# Reading the interface between a minibinder and Cas2

The binder covers a varied surface on its target, the CRISPR-associated endoribonuclease Cas2 from Fusobacterium: a helix rich in charged side chains, the strand beside it, and a largely hydrophobic C-terminal tail. The binder itself is an 87-residue minibinder with four helices.

Target sequence: MRLLIMFDLPMNDNFEKKEYREFRHFLIENGFLMLQYSVYTRICTNQAMADNYIKKIENYIPTDGSIRGLIITEKQYEKMKIFLGKKSKQESIITDKKMIIF

Starting binder sequence: SEEEEKLKKKLFKNMLKEMEEMQKLIDKGEASKEDVLGVWEIVFEIEEDYGVDFSEEYEKAEKNAKKNENAKKIFEEIKKVKEEVLN

Backbone model:
């Protein structure tokens, strides 16, 4: 199973920016991987493991904003559809598959 | 402390995995520029906040980016992100 974490946290002042930075570092520390900006996933072997991470996240509840968690199967995750827009206000998709950035 | 070194090693390992997985998303055409800059932002933050050393990974990425014009342009933005985090 896979735990998806989606968040919308404000970054309007230095306190909010610090909370945001600490939350992302917490996710990295706990083995979460970025699927896209503000969306992270973690493979969990069973429900108890997923529940443990959910409990840990409850300790990081921000002063403002929201965090959403969803447990899905690996089969559901593999079936994820990706829709690409050309004129979004979001960052454009990288189309040069020969780039090495990491 | 022993606990501090254990955390640094864990963060280093997990961040390398994050970088590797994001490169796989780039290779599939499934990553945005925002995603890429976000991953590098976390790298620089972890360096600053925990003293974890990613200098070898940064230098390797810079060398590789010079081989591709699109990668070179993005790496200039990565340099700006580094300056913003460290300053």
């Amino acid at each position: 199973m896979r735990l998806l974490i989606m968040f919308d946290l404000p970054m309007n002042d230095n306190f909010e920016k610090k909370e945001y930075r600490e939350f992302r570092h917490f996710l990295i520390e706990n083995g979460f991987l970025m699927l896209q900006y503000s969306v992270y996933t973690r493979i969990c072997t069973n429900q108890a493991m997923a529940d443990n991470y959910i409990k840990k996240i409850e300790n990081y509840i921000p002063t403002d904003g929201s965090i959403r968690g969803l447990i899905i199967t690996e089969k559901q995750y593999e079936k994820m559809k990706i829709f690409l827009g050309k004129k979004s206000k979001q960052e454009s998709i990288i189309t040069d598959k020969k780039m090495i950035i990491f | 402390s022993e606990e501090e070194e254990k955390l640094k090693k864990k963060l280093f390992k997990n961040m390398l995995k994050e970088m590797e997985e994001m490169q796989k998303l780039i290779d599939k055409g499934e990553a945005s520029k925002e995603d890429v800059l976000g991953v590098w932002e976390i790298v620089f933050e972890i360096e600053e906040d925990y003293g974890v050393d990613f200098s070898e990974e940064y230098e390797k990425a810079e060398k590789n980016a010079k081989k591709n014009e699109n990668a070179k342009k993005i790496f200039e933005e990565i340099k700006k992100v580094k300056e913003e985090v460290l300053n």

All structures and outcomes here come from computer prediction, and none is measured. Each trial makes substitutions in the reference, meaning the best binder so far, and is compared with it.

## The target's charged helix and the approach to its tail

What happens with K10R in binder helix 1 and E56K in helix 3? Computed binding stays about level, and the starting design remains the reference. Lys10 rests against the target's Glu29, and arginine keeps that contact while adding a salt bridge. Position 56 has no lasting contact with either side chain. An extra charge pair evidently need not improve a design.

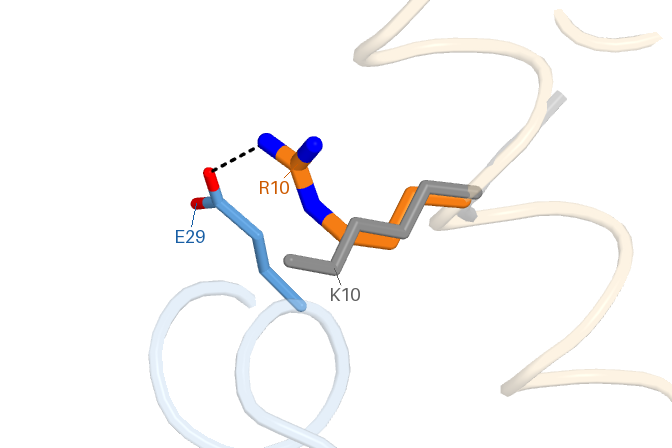
K10R beside target Glu29, with the old side chain gray, the new one orange and target residues blue. The close-ups each come from a single predicted structure, whose polar contacts are dashed; the text goes by what most predictions agree on, which may be fewer bonds.

How does the design respond to M22Y in helix 1 and A71F in helix 4? Computed binding goes down sharply, so neither is kept. In the reference, Met22 lies against target Met34 and Phe102, and Ala71 against target Met99. Rigid aromatic rings may crowd these hydrophobic sites, but the variant cannot be placed reliably on the target, so its contacts are unknown.

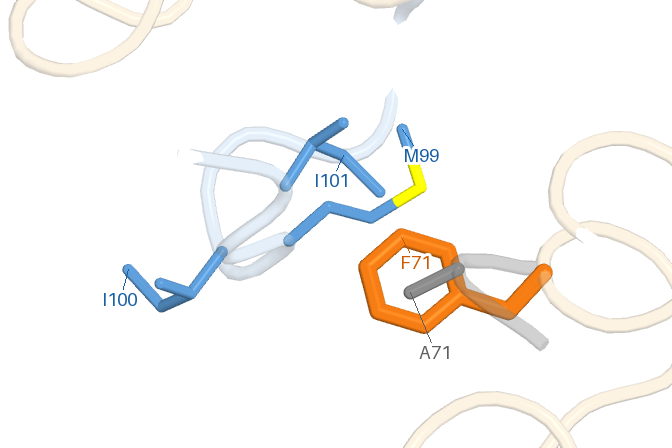
A71F overlaid on the reference pose, with target Met99, Ile100 and Ile101.

What follows from N14L in helix 1 and E45N in helix 2? Computed binding goes far down, and the reference stands. Asn14 normally hydrogen-bonds to the backbone of target Ile28 and Glu29, which a leucine side chain cannot do. The binder's Glu45 forms a salt bridge with target Arg24 and a hydrogen bond with target His25, and asparagine is shorter and uncharged. Either loss could explain why no dependable complex is predicted.

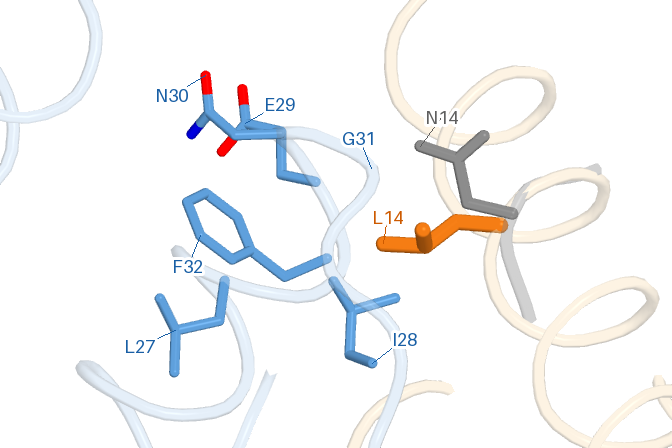
N14L overlaid on the reference pose, near target Ile28 and Glu29.

What do K33I and E45L, both in helix 2, do together? They send computed binding steeply down and are discarded, with the binder's placement left uncertain. Lys33 bonds to target Ser92 through its backbone, which isoleucine could in principle still do. Leucine at 45 cannot pair with target Arg24, making that substitution the likelier cause.

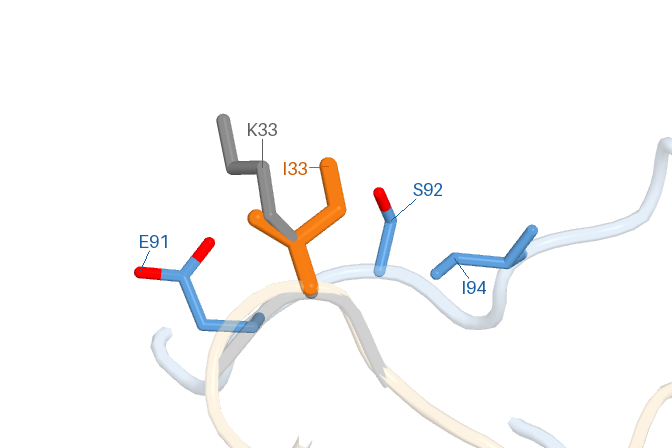
K33I overlaid on the reference pose, with target Glu91, Ser92 and Ile94.

How do K28R and G29E fare, where helix 1 runs into a loop? Computed binding is essentially unchanged, and neither is carried forward. Both original residues only graze the target. The new Glu29 of the binder forms a salt bridge with target Lys97, while Arg28 finds no steady partner and Glu45 stops packing against target His25. A charge pair at the rim may be worth little because water competes for both partners.

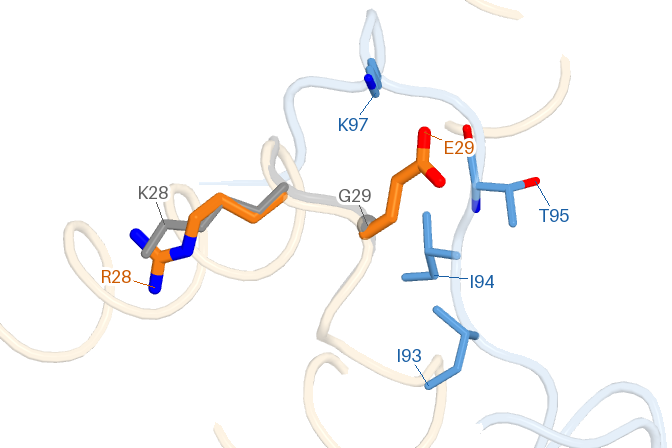
G29E and K28R near target Ile93, Ile94 and Lys97.

## The target's strand and its surroundings

What comes of pairing K10R with E18N in helix 1? Computed binding goes up by a large margin, and this design becomes the reference. Arg10 adds a salt bridge to target Glu29 and a hydrogen bond to its backbone. Asn18 does what glutamate did, touching target Leu33 and Met34 and bonding to the latter's backbone. Elsewhere, Leu11 gains contact with target Ile28, while Met22 and Glu34 lose target Met34 and Tyr37 respectively.

Since K10R made little difference alongside E56K, E18N is the likelier contributor, though it is not tested alone. A neutral amide may be easier to bury against this strand than a charged carboxylate.

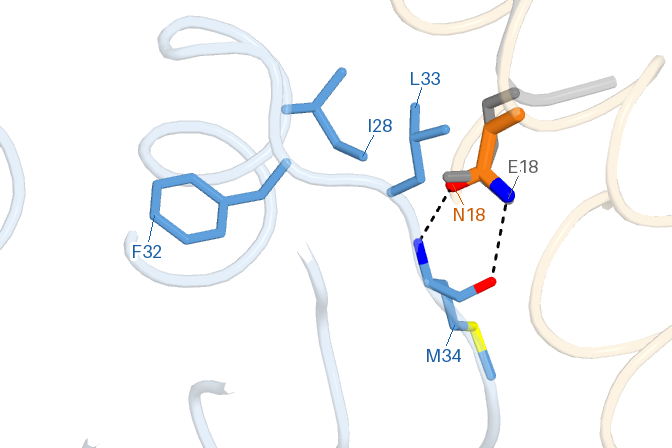
E18N with target Ile28, Phe32, Leu33 and Met34.

Where do L7Q in helix 1 and E41G in helix 2 lead? Computed binding goes down heavily, and both are dropped. Leu7 had leaned on target Glu29, and Glu41 had formed a salt bridge with target Arg24. The variant has no trustworthy docked structure, but glycine cannot form that bridge and tends to destabilize helices, while glutamine makes position 7 more polar.

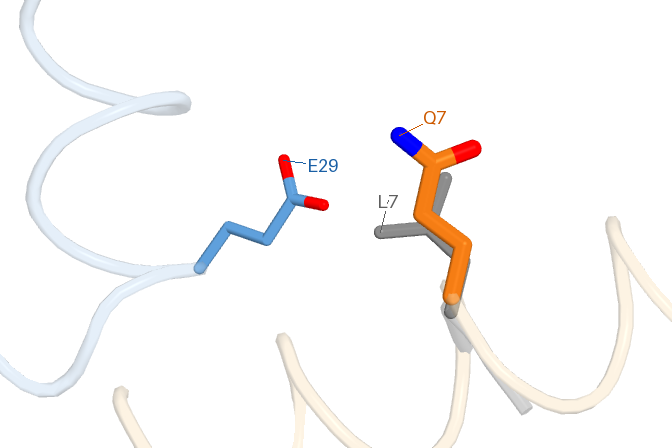
L7Q overlaid on the reference pose, beside target Glu29.

What about the reversal R10K, together with N64R in helix 3? Computed binding holds steady, so the reference keeps Arg10 and Asn64. Lysine at 10 still touches target Glu29 but gives up the salt bridge and hydrogen bond. Arg64 retains contact with target Ile100 and adds a bond to the backbone of target Phe102. The effects may cancel, or both may be small.

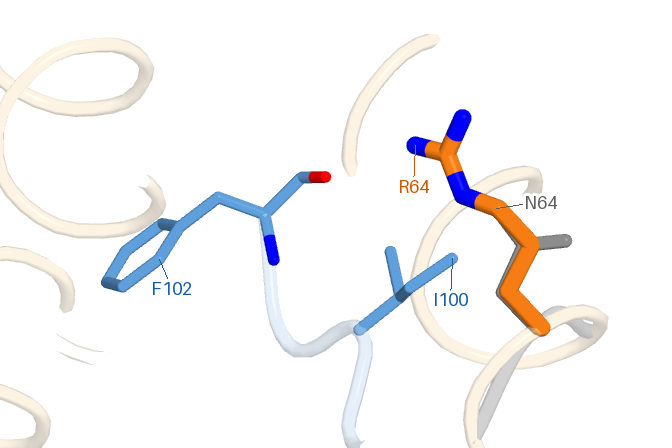
N64R with target Ile100 and Phe102.

What is the effect of N18D in helix 1 with E41K in helix 2? Computed binding goes a long way down, and the pair is rejected. Asp18 keeps the contacts of asparagine but returns a negative charge to the strand's edge. Lys41 loses the salt bridge to target Arg24 and may be repelled by it. Among other shifts, Arg10 loses its bond to the backbone of target Glu29. Either charge change could be costly.

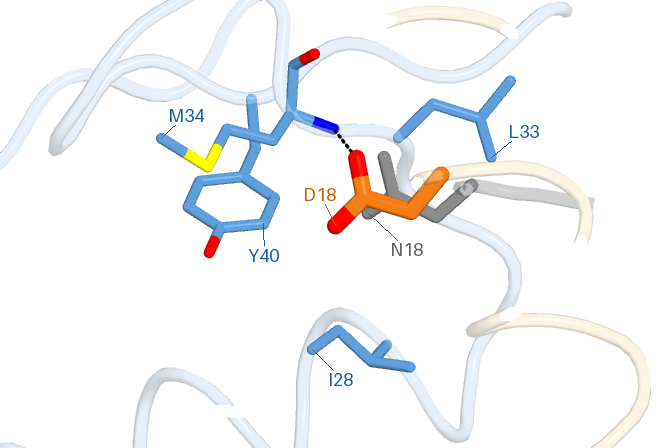
N18D with target Ile28, Leu33, Met34 and Tyr40.

## The target's tail and the helix across the site

How do L7F and Q23L in helix 1 affect the design? Computed binding goes down markedly, leaving the reference in place. Gln23 hydrogen-bonds to the backbone of target Met99, Ile101 and Phe102, so even this hydrophobic tail offers polar partners that leucine cannot use. Phenylalanine at 7 also brings more bulk beside target Glu29. Their effects cannot be separated, and no convincing arrangement emerges for the variant.

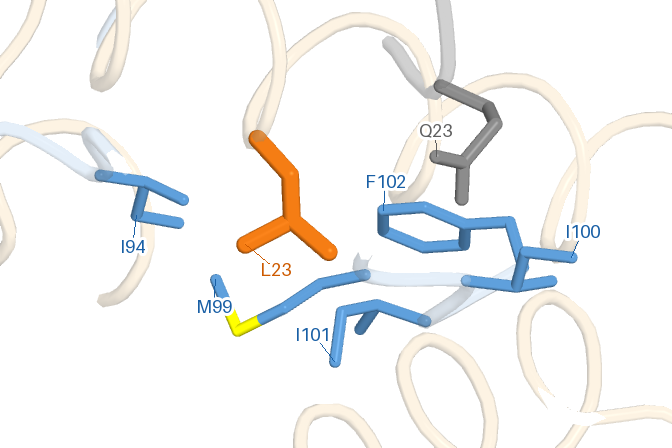
Q23L overlaid on the reference pose, with target Met99 through Phe102.

What results from K28L in helix 1 and E45L in helix 2? Computed binding goes sharply down, and neither is retained. Lys28 only brushes target Lys97, whereas Glu45 sits among target Arg21, Arg24 and His25. The new contacts cannot be read, but E45L has now fared badly with different partners, suggesting that this basic patch favors an acid.

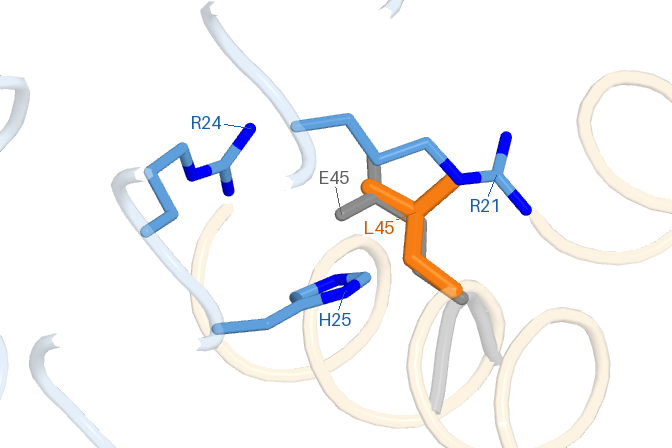
E45L overlaid on the reference pose, with target Arg21, Arg24 and His25.

What happens when the loop substitution N68M joins A71W in helix 4? There is no clear change in computed binding, and the reference stays. Met68 trades a hydrogen bond with target Asp96 for contact with target Met99. Trp71 keeps target Met99 and also reaches target Ile101, but the binder's Ile26 and Val36 lose that residue, so packing seems mainly redistributed. Room for tryptophan hints that M22Y was the trouble in the earlier A71F pair, although the surrounding sequence differs.

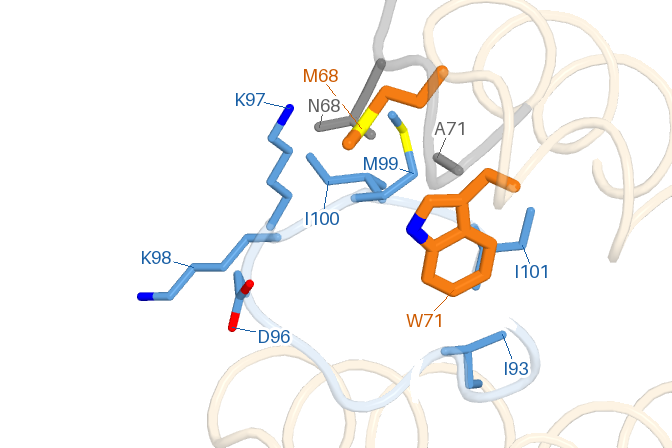
A71W and N68M near target Asp96, Met99 and Ile101.

How do W40Y in helix 2 and A65N in helix 3 turn out? Computed binding goes up, and both enter the reference. Like tryptophan, Tyr40 bonds to the backbone of target Ile101 and lies against target Phe102, and it also packs against that isoleucine. Ala65 scarcely reached target Ile100, while Asn65 touches it and bonds to its backbone.

Elsewhere, Ala61 meets target Phe102, and Asn18 gains a bond to the backbone of target Phe32, though a few other helix 1 contacts disappear. A closer fit to the tail plausibly explains the gain, which belongs to the pair.

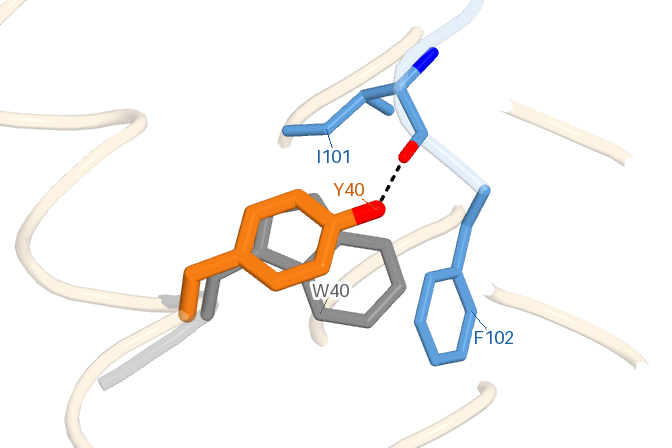
W40Y with target Ile101 and Phe102.

## The interface rim and the binder's supporting positions

What does the loop substitution F54H do alongside N64R? Computed binding goes down greatly, so both are set aside. Phe54 has no steady target contact, Asn64 only skims target Ile100, and the variant's position is unresolved, so contacts do not explain the result. Histidine may disturb the binder's own fold, or Arg64, tolerated earlier, may fit poorly beside the new Asn65.

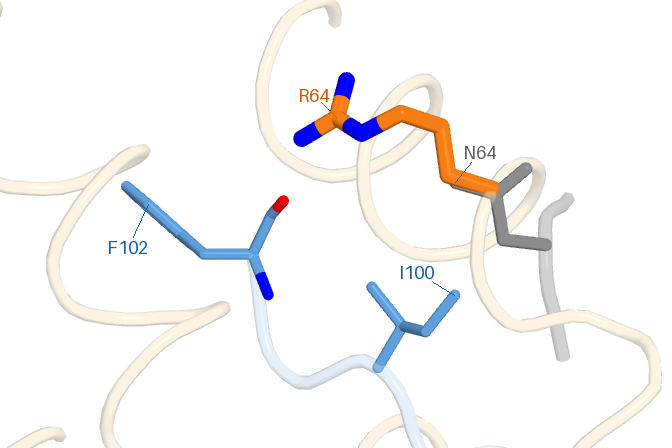
N64R overlaid on the reference pose, with target Ile100 and Phe102.

What changes with I46L in helix 2 and N70D in helix 4? Computed binding remains much the same, and the reference is kept. Leu46 settles against target His25, which isoleucine hardly reached, and position 70 moves from target Ser92 to target Met99. Losses elsewhere, including the bond from Asn68 to target Asp96, may offset any gain.

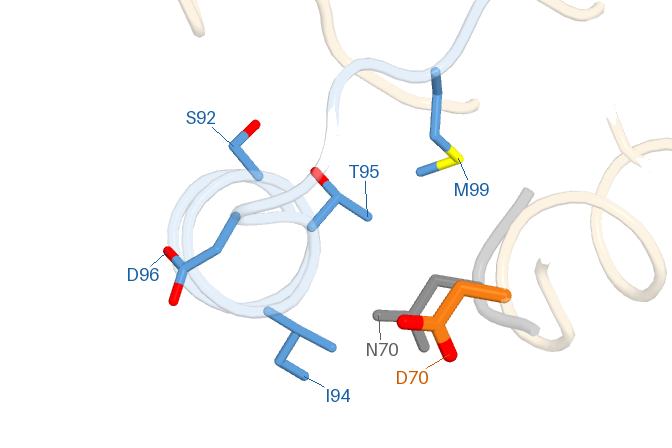
N70D near target Ser92, Asp96 and Met99.

How does the binder take E45W in helix 2 and A61L in helix 3? Computed binding goes steeply down, and neither survives. Tryptophan removes the acid that pairs with target Arg24, while leucine adds bulk where Ala61 meets target Phe102. No reliable complex is predicted. Lost charge would fit every replacement tried at 45, though crowding at 61 may contribute.

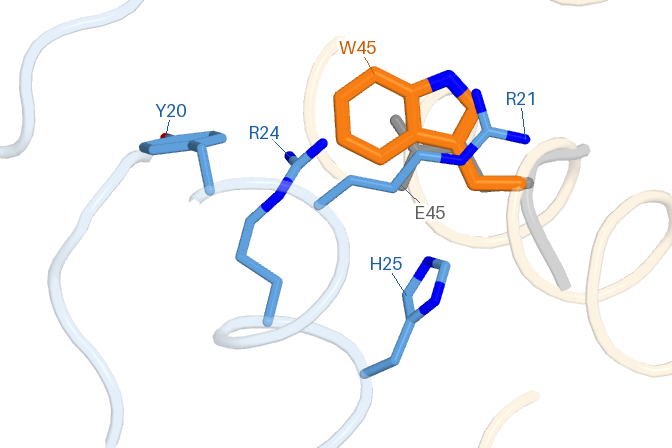
E45W overlaid on the reference pose, with target Arg21, Arg24 and His25.

What do L11R in helix 1 and I74D in helix 4 bring? They take computed binding far down and are not adopted. Leu11 had rested on target Glu29, and Ile74 on target Ile93 and Met99. The new contacts are uncertain. Arginine might pair with the glutamate, but aspartate is a poor match for hydrophobic neighbors, and either charge could upset packing between the binder's helices.

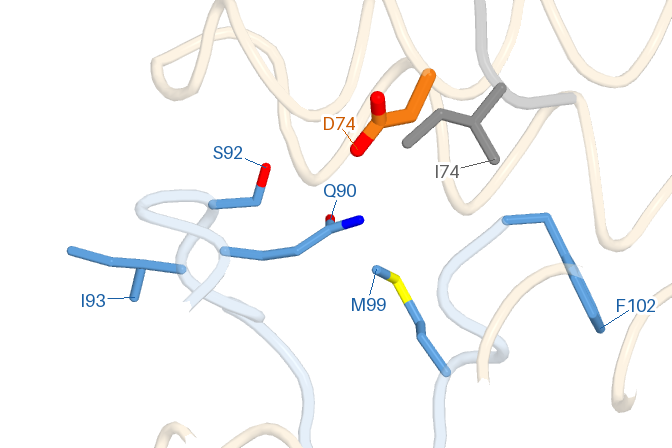
I74D near target Ser92, Ile93 and Met99.

## The interface as a whole

The best design carries K10R, E18N, W40Y and A65N. Its computed binding is far above that of the start, and its interface is predicted with confidence.

Final binder sequence: SEEEEKLKKRLFKNMLKNMEEMQKLIDKGEASKEDVLGVYEIVFEIEEDYGVDFSEEYEKAEKNNKKNENAKKIFEEIKKVKEEVLN

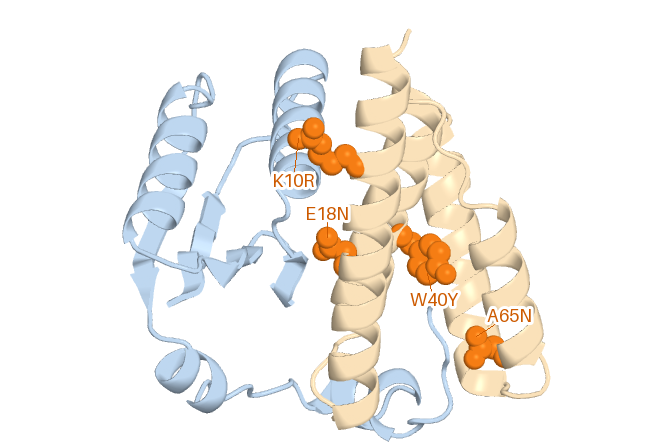
The final complex, with the target pale blue, the binder pale orange and side chains that differ from the start as orange spheres.

Against the target's basic patch of Arg21, Arg24 and His25, the predictions favor acidic binder residues, most consistently Glu45 and probably Glu41. Where the target exposes backbone, they favor neutral hydrogen-bonding side chains: Asn14 at the end of the charged helix, Asn18 at the strand, and Gln23, Tyr40 and Asn65 along the tail. In the modelled complex, the binder's nonpolar Met19, Ile26, Val36, Ala61 and Ile74 surround the hydrophobic side chains in and near that tail.

Because substitutions come in pairs, each single-position preference is an inference. The predictions tolerate some variety at binder positions 10, 46, 68, 70 and 71, and show little reward for extra salt bridges at the rim. They favor keeping Leu7, Leu11, Met22 and Phe54, and avoiding the loss of the acids at 41 and 45, leucine in place of the amides at 14 and 23, and negative charge at 18 or 74.